The target is a nuclear transport factor 2 family protein from Mycobacteriales, possibly a single domain of it: MTLDLRHIASMFYDAVAGGDVPALREVVSSSFAEDAWLRRPESLPGGGVCDGRDHILAFMEKAVGKVPLVVRAIDVNGAGTEAYAHIEITLGETSTSALEWWSYAGGQVVSVKAFYWDTAAMVGAG

The starting binder is a nanobody (VHH): EVQLVESGGGLVRAGGSLRLSCAASLRTLTSDDYFMGWFRQDPGKEREFVAAISWSGGFTSYPDSVKGRFTISKDNARNAVYLQMNNLKPEDTAVYYCAVVTMSTRTGDQKDYWGQGTQVTVSS

Backbone model:
Amino acid sequence: MTLDLRHIASMFYDAVAGGDVPALREVVSSSFAEDAWLRRPESLPGGGVCDGRDHILAFMEKAVGKVPLVVRAIDVNGAGTEAYAHIEITLGETSTSALEWWSYAGGQVVSVKAFYWDTAAMVGAG
Amino acid sequence: EVQLVESGGGLVRAGGSLRLSCAASLRTLTSDDYFMGWFRQDPGKEREFVAAISWSGGFTSYPDSVKGRFTISKDNARNAVYLQMNNLKPEDTAVYYCAVVTMSTRTGDQKDYWGQGTQVTVSS
């Protein structure tokens, strides 16, 4: 039942990149804490905090299959409590690198913080 | 404001080593989440992630293309981050940029800061 953080993050990104809504639902439902949260920069469309596992799932289901994503690396600390995922995301015609900082405790994902390298370019495309 | 100044680039033969430095003015980062990192770019190509280090200095990350050859580290007393590059290859030739990405703990506002770049050239 309890998966380590590397496998959870890998399955999450595989589901998002592959457009696999059932797989995404399974990973989030089985491996995220009920009170887990996801934070993206407030300056981006849909940015801010998804507070709670259900809100994270609802947000991510809208993104599955609609946002091109390439995973460049997933590195986990020695304790298995934090991971950094380096991904490339394309929104419309704009691509950027992002770092997603995962935290894990008590056998569950507790939080994910998304840092985008070129948020001003992505927001200010008007 | 965060200002970043890179140094340590140059010309080196394949198989050689270089150490890049990035001095940062960090007075505004004490209350925000952030990480520091290195990117590189050749003219006409997209910017490539090279290395990242956590706020605490306890966690580092690298893409497969440099893993095992490059090492990022921090010196908190000097507000500096370093990139040790070993076993350099001609494909490592690029302008290397230091970067800091911050996210406000209160608002979630994110800002990214980039240095001017330092040229690394690896001859075969």

The site is largely a surface of β-strands. At one end, the target's Phe115 and Trp117 meet aromatic and aliphatic side chains from the binder's CDR1, CDR3 and framework, with the target's Arg39 and Lys113 nearby. At the other, CDR2 and the adjoining framework lie against the target's Asp75, Tyr84 and His86. Residues are numbered sequentially along each chain, not by an antibody scheme.

All structures and binding outcomes here are computed predictions, not measurements. Each mutant is compared with the parent sequence, meaning the best design up to that point.

## Mutant 1: D112P

Our model estimates that D112P leaves binding about the same. The binder's Asp112, in CDR3, rests on the target's Trp117 with its carboxylate close to the like-charged Asp118. Proline keeps the tryptophan contact and removes the charge, so that repulsion seems to cost little here. The parent sequence stays.

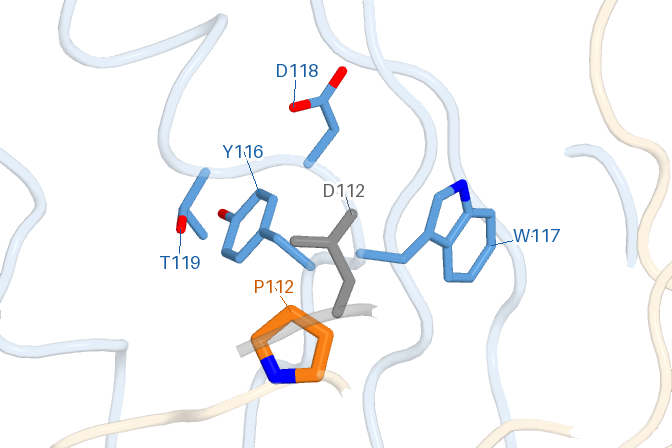
D112P beside the target's Tyr116, Trp117, Asp118 and Thr119, with the old side chain in gray, the new one in orange and target residues in blue. Dashes in these pictures mark polar contacts in a single prediction; the discussion ignores those that don't recur across predictions.

## Mutant 2: S54P + M103N

With S54P + M103N, predicted binding comes out stronger than for the parent sequence. In CDR2, proline sits against the target's Tyr84 as serine did. In CDR3, Met103 lay against the target's Arg39 and Phe115, and the shorter, polar asparagine keeps only Phe115. The binder's Phe59 also picks up the target's Glu82. These contacts don't clearly explain the gain, and neither change can take the credit alone. Both are carried forward.

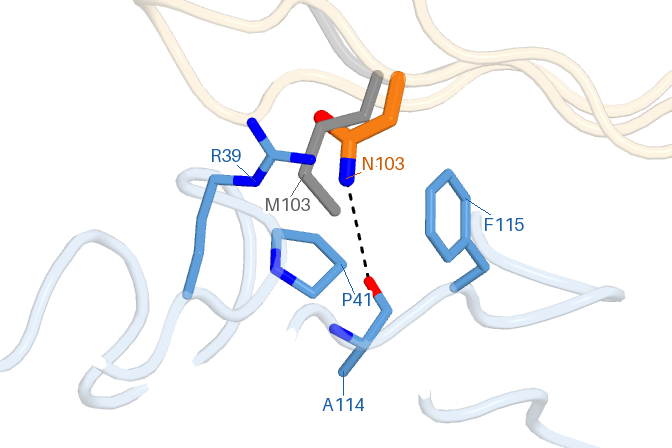
M103N among the target's Arg39, Pro41, Ala114 and Phe115.

## Mutant 3: V101A

The V101A mutant is predicted to bind more strongly than its parent. Alanine at this CDR3 position still contacts the target's Phe115 and Trp117, but the pose shifts. The binder's Asn103 now hydrogen-bonds to both the side chain and backbone of the target's Arg39, while the binder's Gln110 gives up its contacts with Pro41, Phe115 and the Tyr116 backbone. The smaller side chain probably lets the loop settle where the asparagine amide can find partners. Ala101 joins the parent sequence.

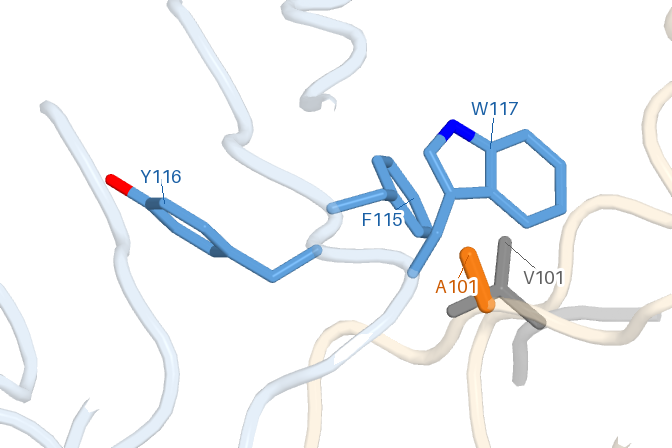
V101A against the target's Phe115, Tyr116 and Trp117.

## Mutant 4: D112V

With D112V, the binder is expected to hold the target less tightly. Locally the change looks attractive: valine removes the charge near the target's Asp118 and leans on Trp117. But the pose shifts. The binder's Gly108 forms a backbone hydrogen bond with the target's Glu42, and Gln110 returns to Pro41 and Phe115, while Asn103 loses its hydrogen bonds to Arg39. The new contacts apparently don't repay that loss, and the change is dropped.

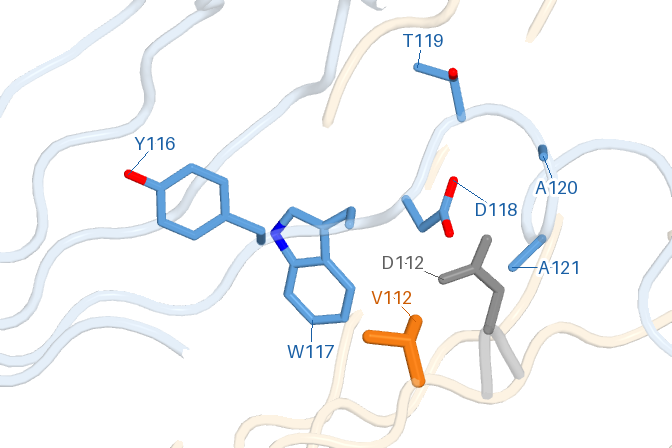
D112V alongside the target's stretch from Tyr116 to Ala121.

## Mutant 5: F59S + D112S

After F59S + D112S, predicted binding is much reduced. The binder's Phe59, in CDR2, spreads across the target's Asp75, Val76, Asn77, Glu82, Ala83 and Tyr84. Serine keeps the backbone hydrogen bond to Tyr84 but covers only that residue and Asn77. Ser112 merely grazes the target's Tyr116 and Asp118, and the binder again trades Asn103's hydrogen bonds to Arg39 for contacts through Gln110. Either the lost aromatic cover or the CDR3 rearrangement could be responsible. Neither change is kept.

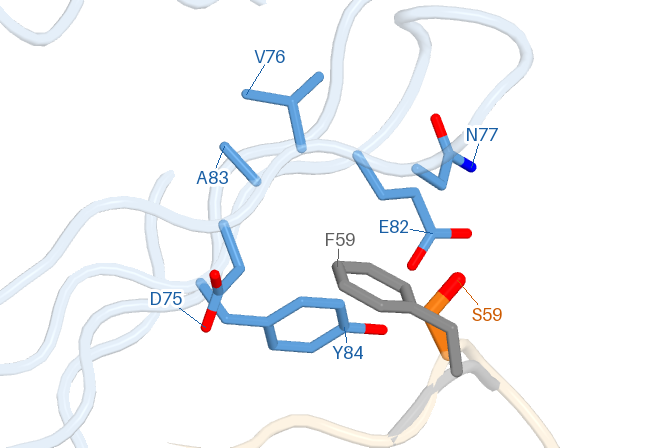
F59S over the target's Asp75, Val76, Asn77, Glu82, Ala83 and Tyr84.

## Mutant 6: A52P + A101L

Built from the same parent, A52P + A101L is predicted to be by far the weaker binder. The nanobody adopts a different pose, in which Leu101 touches the target's Phe115 but no longer Trp117. Position 52, in CDR2, makes only glancing contacts as either residue. Leucine may be too bulky for a spot where alanine outdid valine, though the proline could also distort CDR2. Both are discarded.

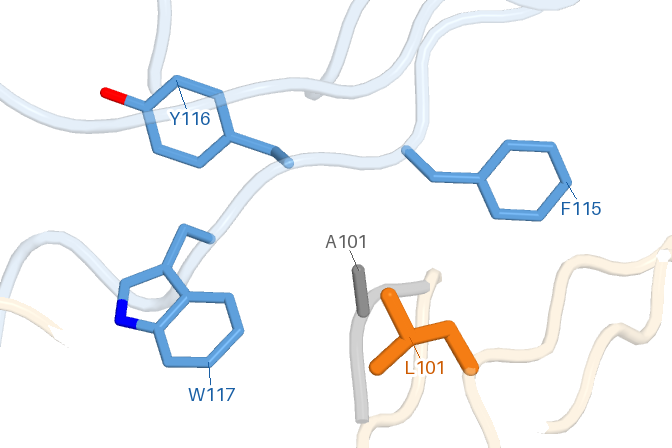
A101L next to the target's Phe115, Tyr116 and Trp117.

## Mutant 7: N103E

The model estimates that N103E sharply diminishes binding. In the parent, the binder's Asn103 hydrogen-bonds to the target's Arg39 side chain and to the backbone of Arg39 and Ala114, while resting on Phe115. Glutamate forms salt bridges with Arg39 and Lys113 instead, but the pose shifts and the binder's Phe59 loses its backbone hydrogen bond to Tyr84. An amide can both donate and accept hydrogen bonds, whereas a carboxylate only accepts, so fit to the backbone likely matters more than opposite charge. Asparagine stays.

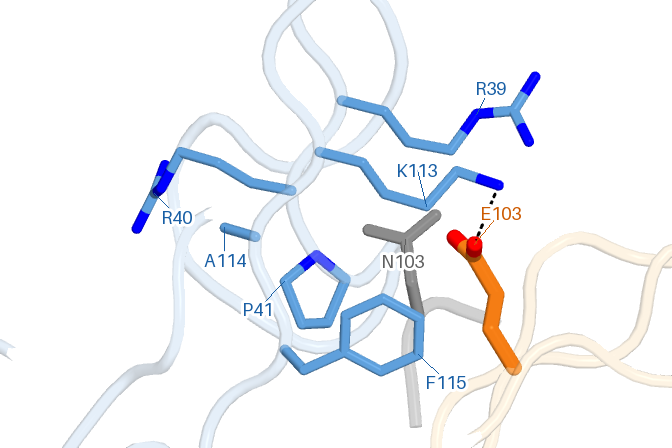
N103E near the target's Arg39, Pro41, Lys113, Ala114 and Phe115.

## Mutant 8: N103M

With N103M, computed binding comes out far weaker than for the parent sequence. The restored methionine lies against the target's Arg39 and Phe115, and the binder's Gln110 regains Pro41 and Phe115, but the hydrogen bonds from position 103 are gone. This isolates the asparagine's value in the current background and suggests that nonpolar contact cannot replace its polar ones. The reversion is dropped.

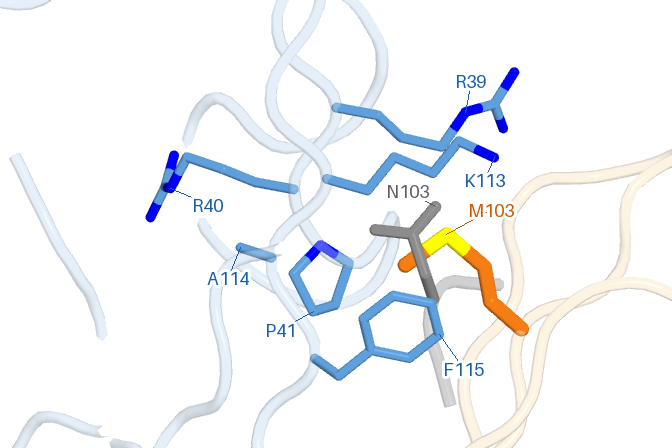
N103M near the target's Arg39, Pro41, Lys113, Ala114 and Phe115.

## Mutant 9: D33E + D112P

The D33E + D112P mutant is predicted to bind more strongly than its parent. In CDR1, Asp33 made salt bridges with the target's Arg39 and Lys113, whereas Glu33 only brushes Phe115 in this structure. Pro112 sits against the target's Trp117 and Asp118 without the aspartate's repulsion. In the framework, Arg47 gains a hydrogen bond to the target's Ser97, and Glu46 is no longer near the like-charged target Glu88.

Charge relief may help, but it can't be the whole story, since D112P alone was neutral earlier and D112V was unfavorable. The contributions can't be separated, and both changes are carried forward.

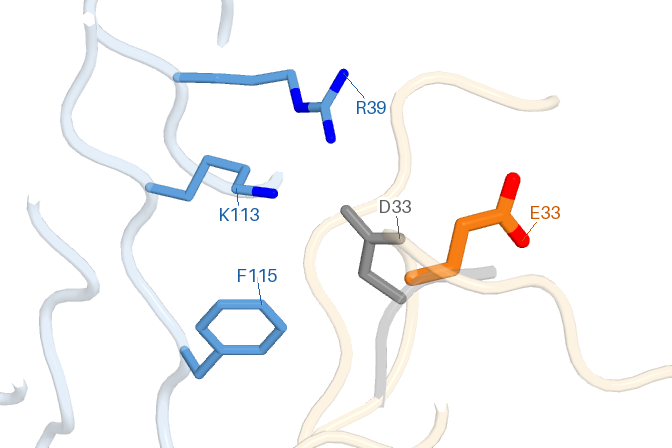
D33E beside the target's Arg39, Lys113 and Phe115.

## Mutant 10: A99Y

With A99Y, the binder is expected to grip the target far less well. Tyrosine at this CDR3 position contacts the target's Trp117, as alanine did, but the binder's Phe35 loses that tryptophan. The framework also loses Glu46's salt bridge to the target's Arg72 and Arg47's hydrogen bond to Ser97, while the binder's Asp32 gains a contact with the target's Trp101. The large ring probably crowds an already filled space, so Ala99 stays.

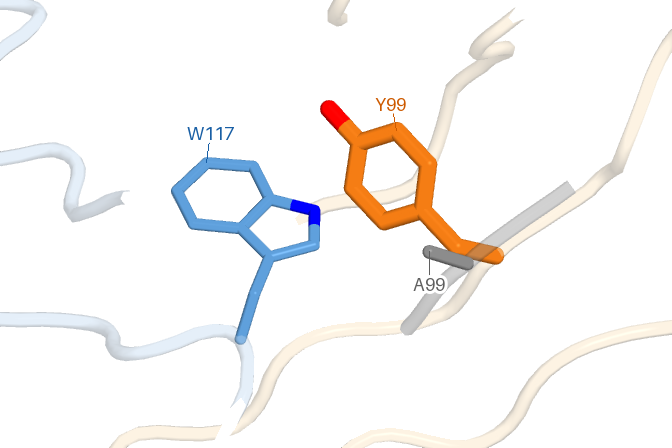
A99Y against the target's Trp117.

## Mutant 11: T60A + Q110E

After T60A + Q110E, predicted binding is essentially unchanged. Both positions are peripheral here. In CDR2, Thr60 has no consistent target contact, and alanine just reaches Asp75. In CDR3, Gln110 skims the target's loop from Pro41 to Ser43, and glutamate skims Ser43 and Thr119. The binder's Arg47 lets go of Ser97, and its Phe59 of Ala83, at no evident net cost. The parent sequence is retained.

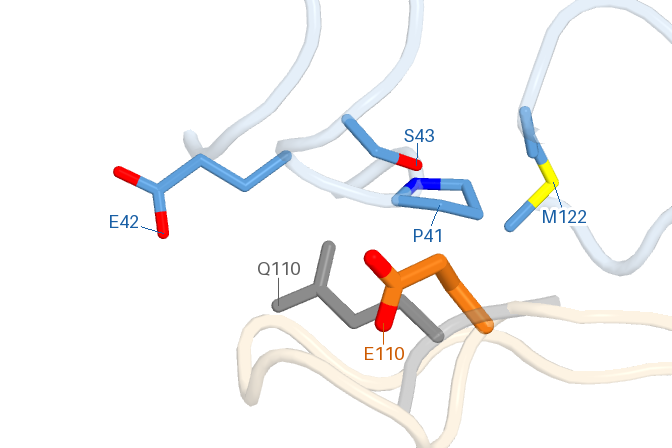
Q110E near the target's Pro41, Glu42, Ser43 and Met122.

## Mutant 12: Y34F + S56N + Q110E

Made from the same parent, Y34F + S56N + Q110E is predicted to be the stronger binder. Before and after, the binder's position 34 only grazes the target's Phe115, and position 56 its Trp101. The clearer difference is in CDR3, where Glu110 makes a backbone-to-backbone hydrogen bond with the target's Ala120, and Thr105 hydrogen-bonds to Ser43 and rests on Thr119. The binder loses Arg47's bond to Ser97 and Ser61's packing against Asp75.

Better seating of CDR3 may explain the gain. Still, a backbone bond doesn't require glutamate, and Q110E brought no gain alongside T60A, so no single change earns the credit. All three enter the parent sequence.

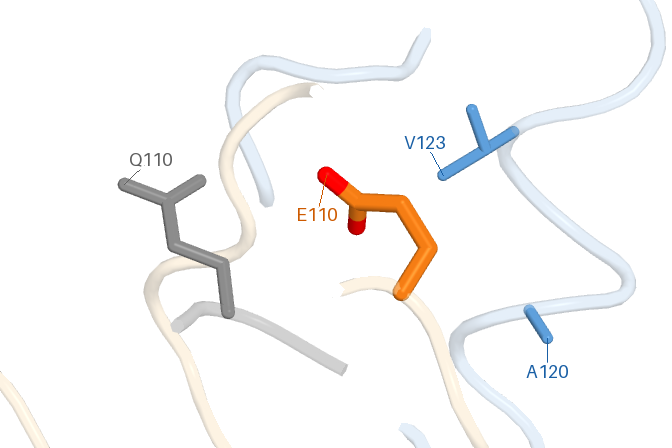
Q110E near the target's Ala120 and Val123, with the old binder laid onto the new pose.

## Mutant 13: S61R + V100W + E110H

Our model estimates that S61R + V100W + E110H greatly weakens binding. The binder's Ser61 hydrogen-bonds to the target's Asp75 and His86. Arginine keeps the His86 bond and forms a salt bridge with Asp75, but the binder's Lys67 loses its own bridge to that aspartate. Trp100, like valine, hardly reaches the target. His110 contacts the target's Pro41, Ser43 and Thr119 but lacks the backbone bond to Ala120.

The framework also loses Phe39's contact with Ser97 and Glu46's salt bridge to Arg72. The added bulk may unseat it, though we can't tell which change is responsible. None is kept.

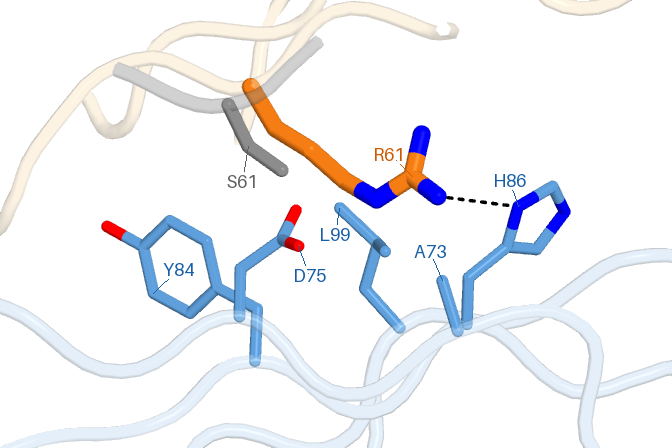
S61R among the target's Asp75, Tyr84, His86 and Leu99.

## Mutant 14: F59P

With F59P, predicted binding comes out far weaker than for the parent sequence. Proline keeps the backbone hydrogen bond and side-chain contact with the target's Tyr84, but abandons the rest of the patch, from Asp75 to Asn77 and across Glu82 and Ala83. Serine lost much the same surface, which suggests that the broad aromatic ring is what counts, although proline may also strain the backbone. Phe59 stays.

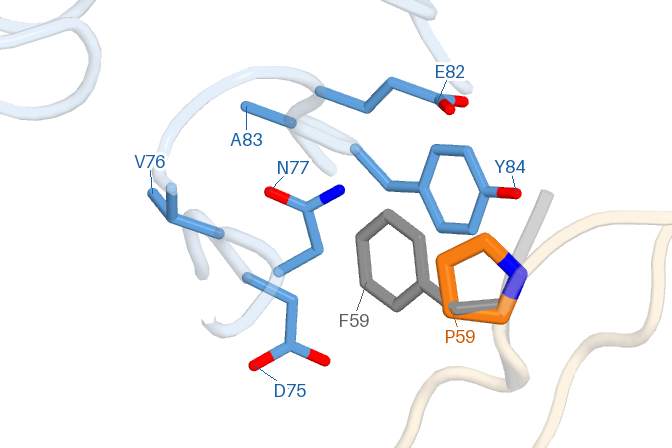
F59P over the target's Asp75, Val76, Asn77, Glu82, Ala83 and Tyr84.

## Mutant 15: A101V + N103E

The A101V + N103E mutant is predicted to bind much more weakly than its parent. Val101 touches the target's Phe115 and Trp117 but loses alanine's contact with Tyr116, and the neighboring Thr102 loses its backbone hydrogen bond to that residue. Glu103 lies against the target's Arg39 and Phe115 with neither hydrogen bonds nor salt bridges. The binder's Glu46 also parts from Arg72, and its Ala52 from Trp117. This fits the earlier preferences for alanine and asparagine, and both changes are dropped.

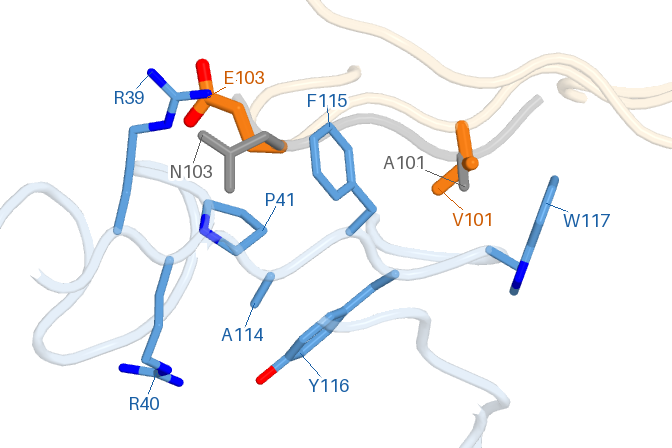
N103E and A101V beside the target's Arg39, Pro41, Ala114, Phe115, Tyr116 and Trp117.

## The best design

The best design is mutant 12, which carries D33E + Y34F + S54P + S56N + V101A + M103N + Q110E + D112P. It is predicted to bind far better than the starting nanobody, with a confidently modelled interface.

Its sequence is: EVQLVESGGGLVRAGGSLRLSCAASLRTLTSDEFFMGWFRQDPGKEREFVAAIPWNGGFTSYPDSVKGRFTISKDNARNAVYLQMNNLKPEDTAVYYCAVATNSTRTGDEKPYWGQGTQVTVSS

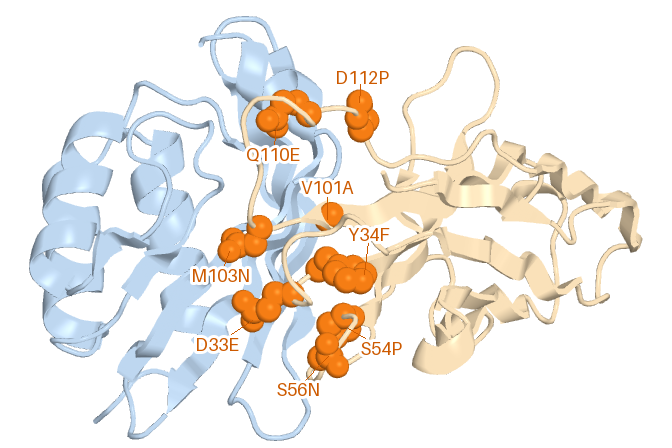
The whole final complex, with the target in pale blue, the binder in pale orange and side chains that differ from the start as orange spheres.

## What this target wants

The predictions favor a close fit around the target's Phe115 and Trp117, with aromatic side chains at binder positions 35 and 39 and small ones at 99 and 101. At 103 they favor asparagine, whose amide engages the target's Arg39 and the Ala114 backbone. At 59 they favor phenylalanine, covering the strands around the target's Asp75 and Tyr84.

Polar contacts surround this core in the final model. The binder's Glu33 reaches the target's Arg39 and Lys113, Glu46 pairs with Arg72, Arg47 with Asp118, and Ser61 and Lys67 engage Asp75. The CDR3 backbone bonds to the target's Tyr116 and Ala120. These contacts, like Pro112 and the aromatics at 35 and 39, belong to the favored design without having been shown to help individually.

The predictions argue against bulk at 99 or 101, a small residue at 59, and methionine or glutamate at 103. They also argue against adding a salt bridge or hydrophobic contact at the expense of the hydrogen bonds that seat CDR3.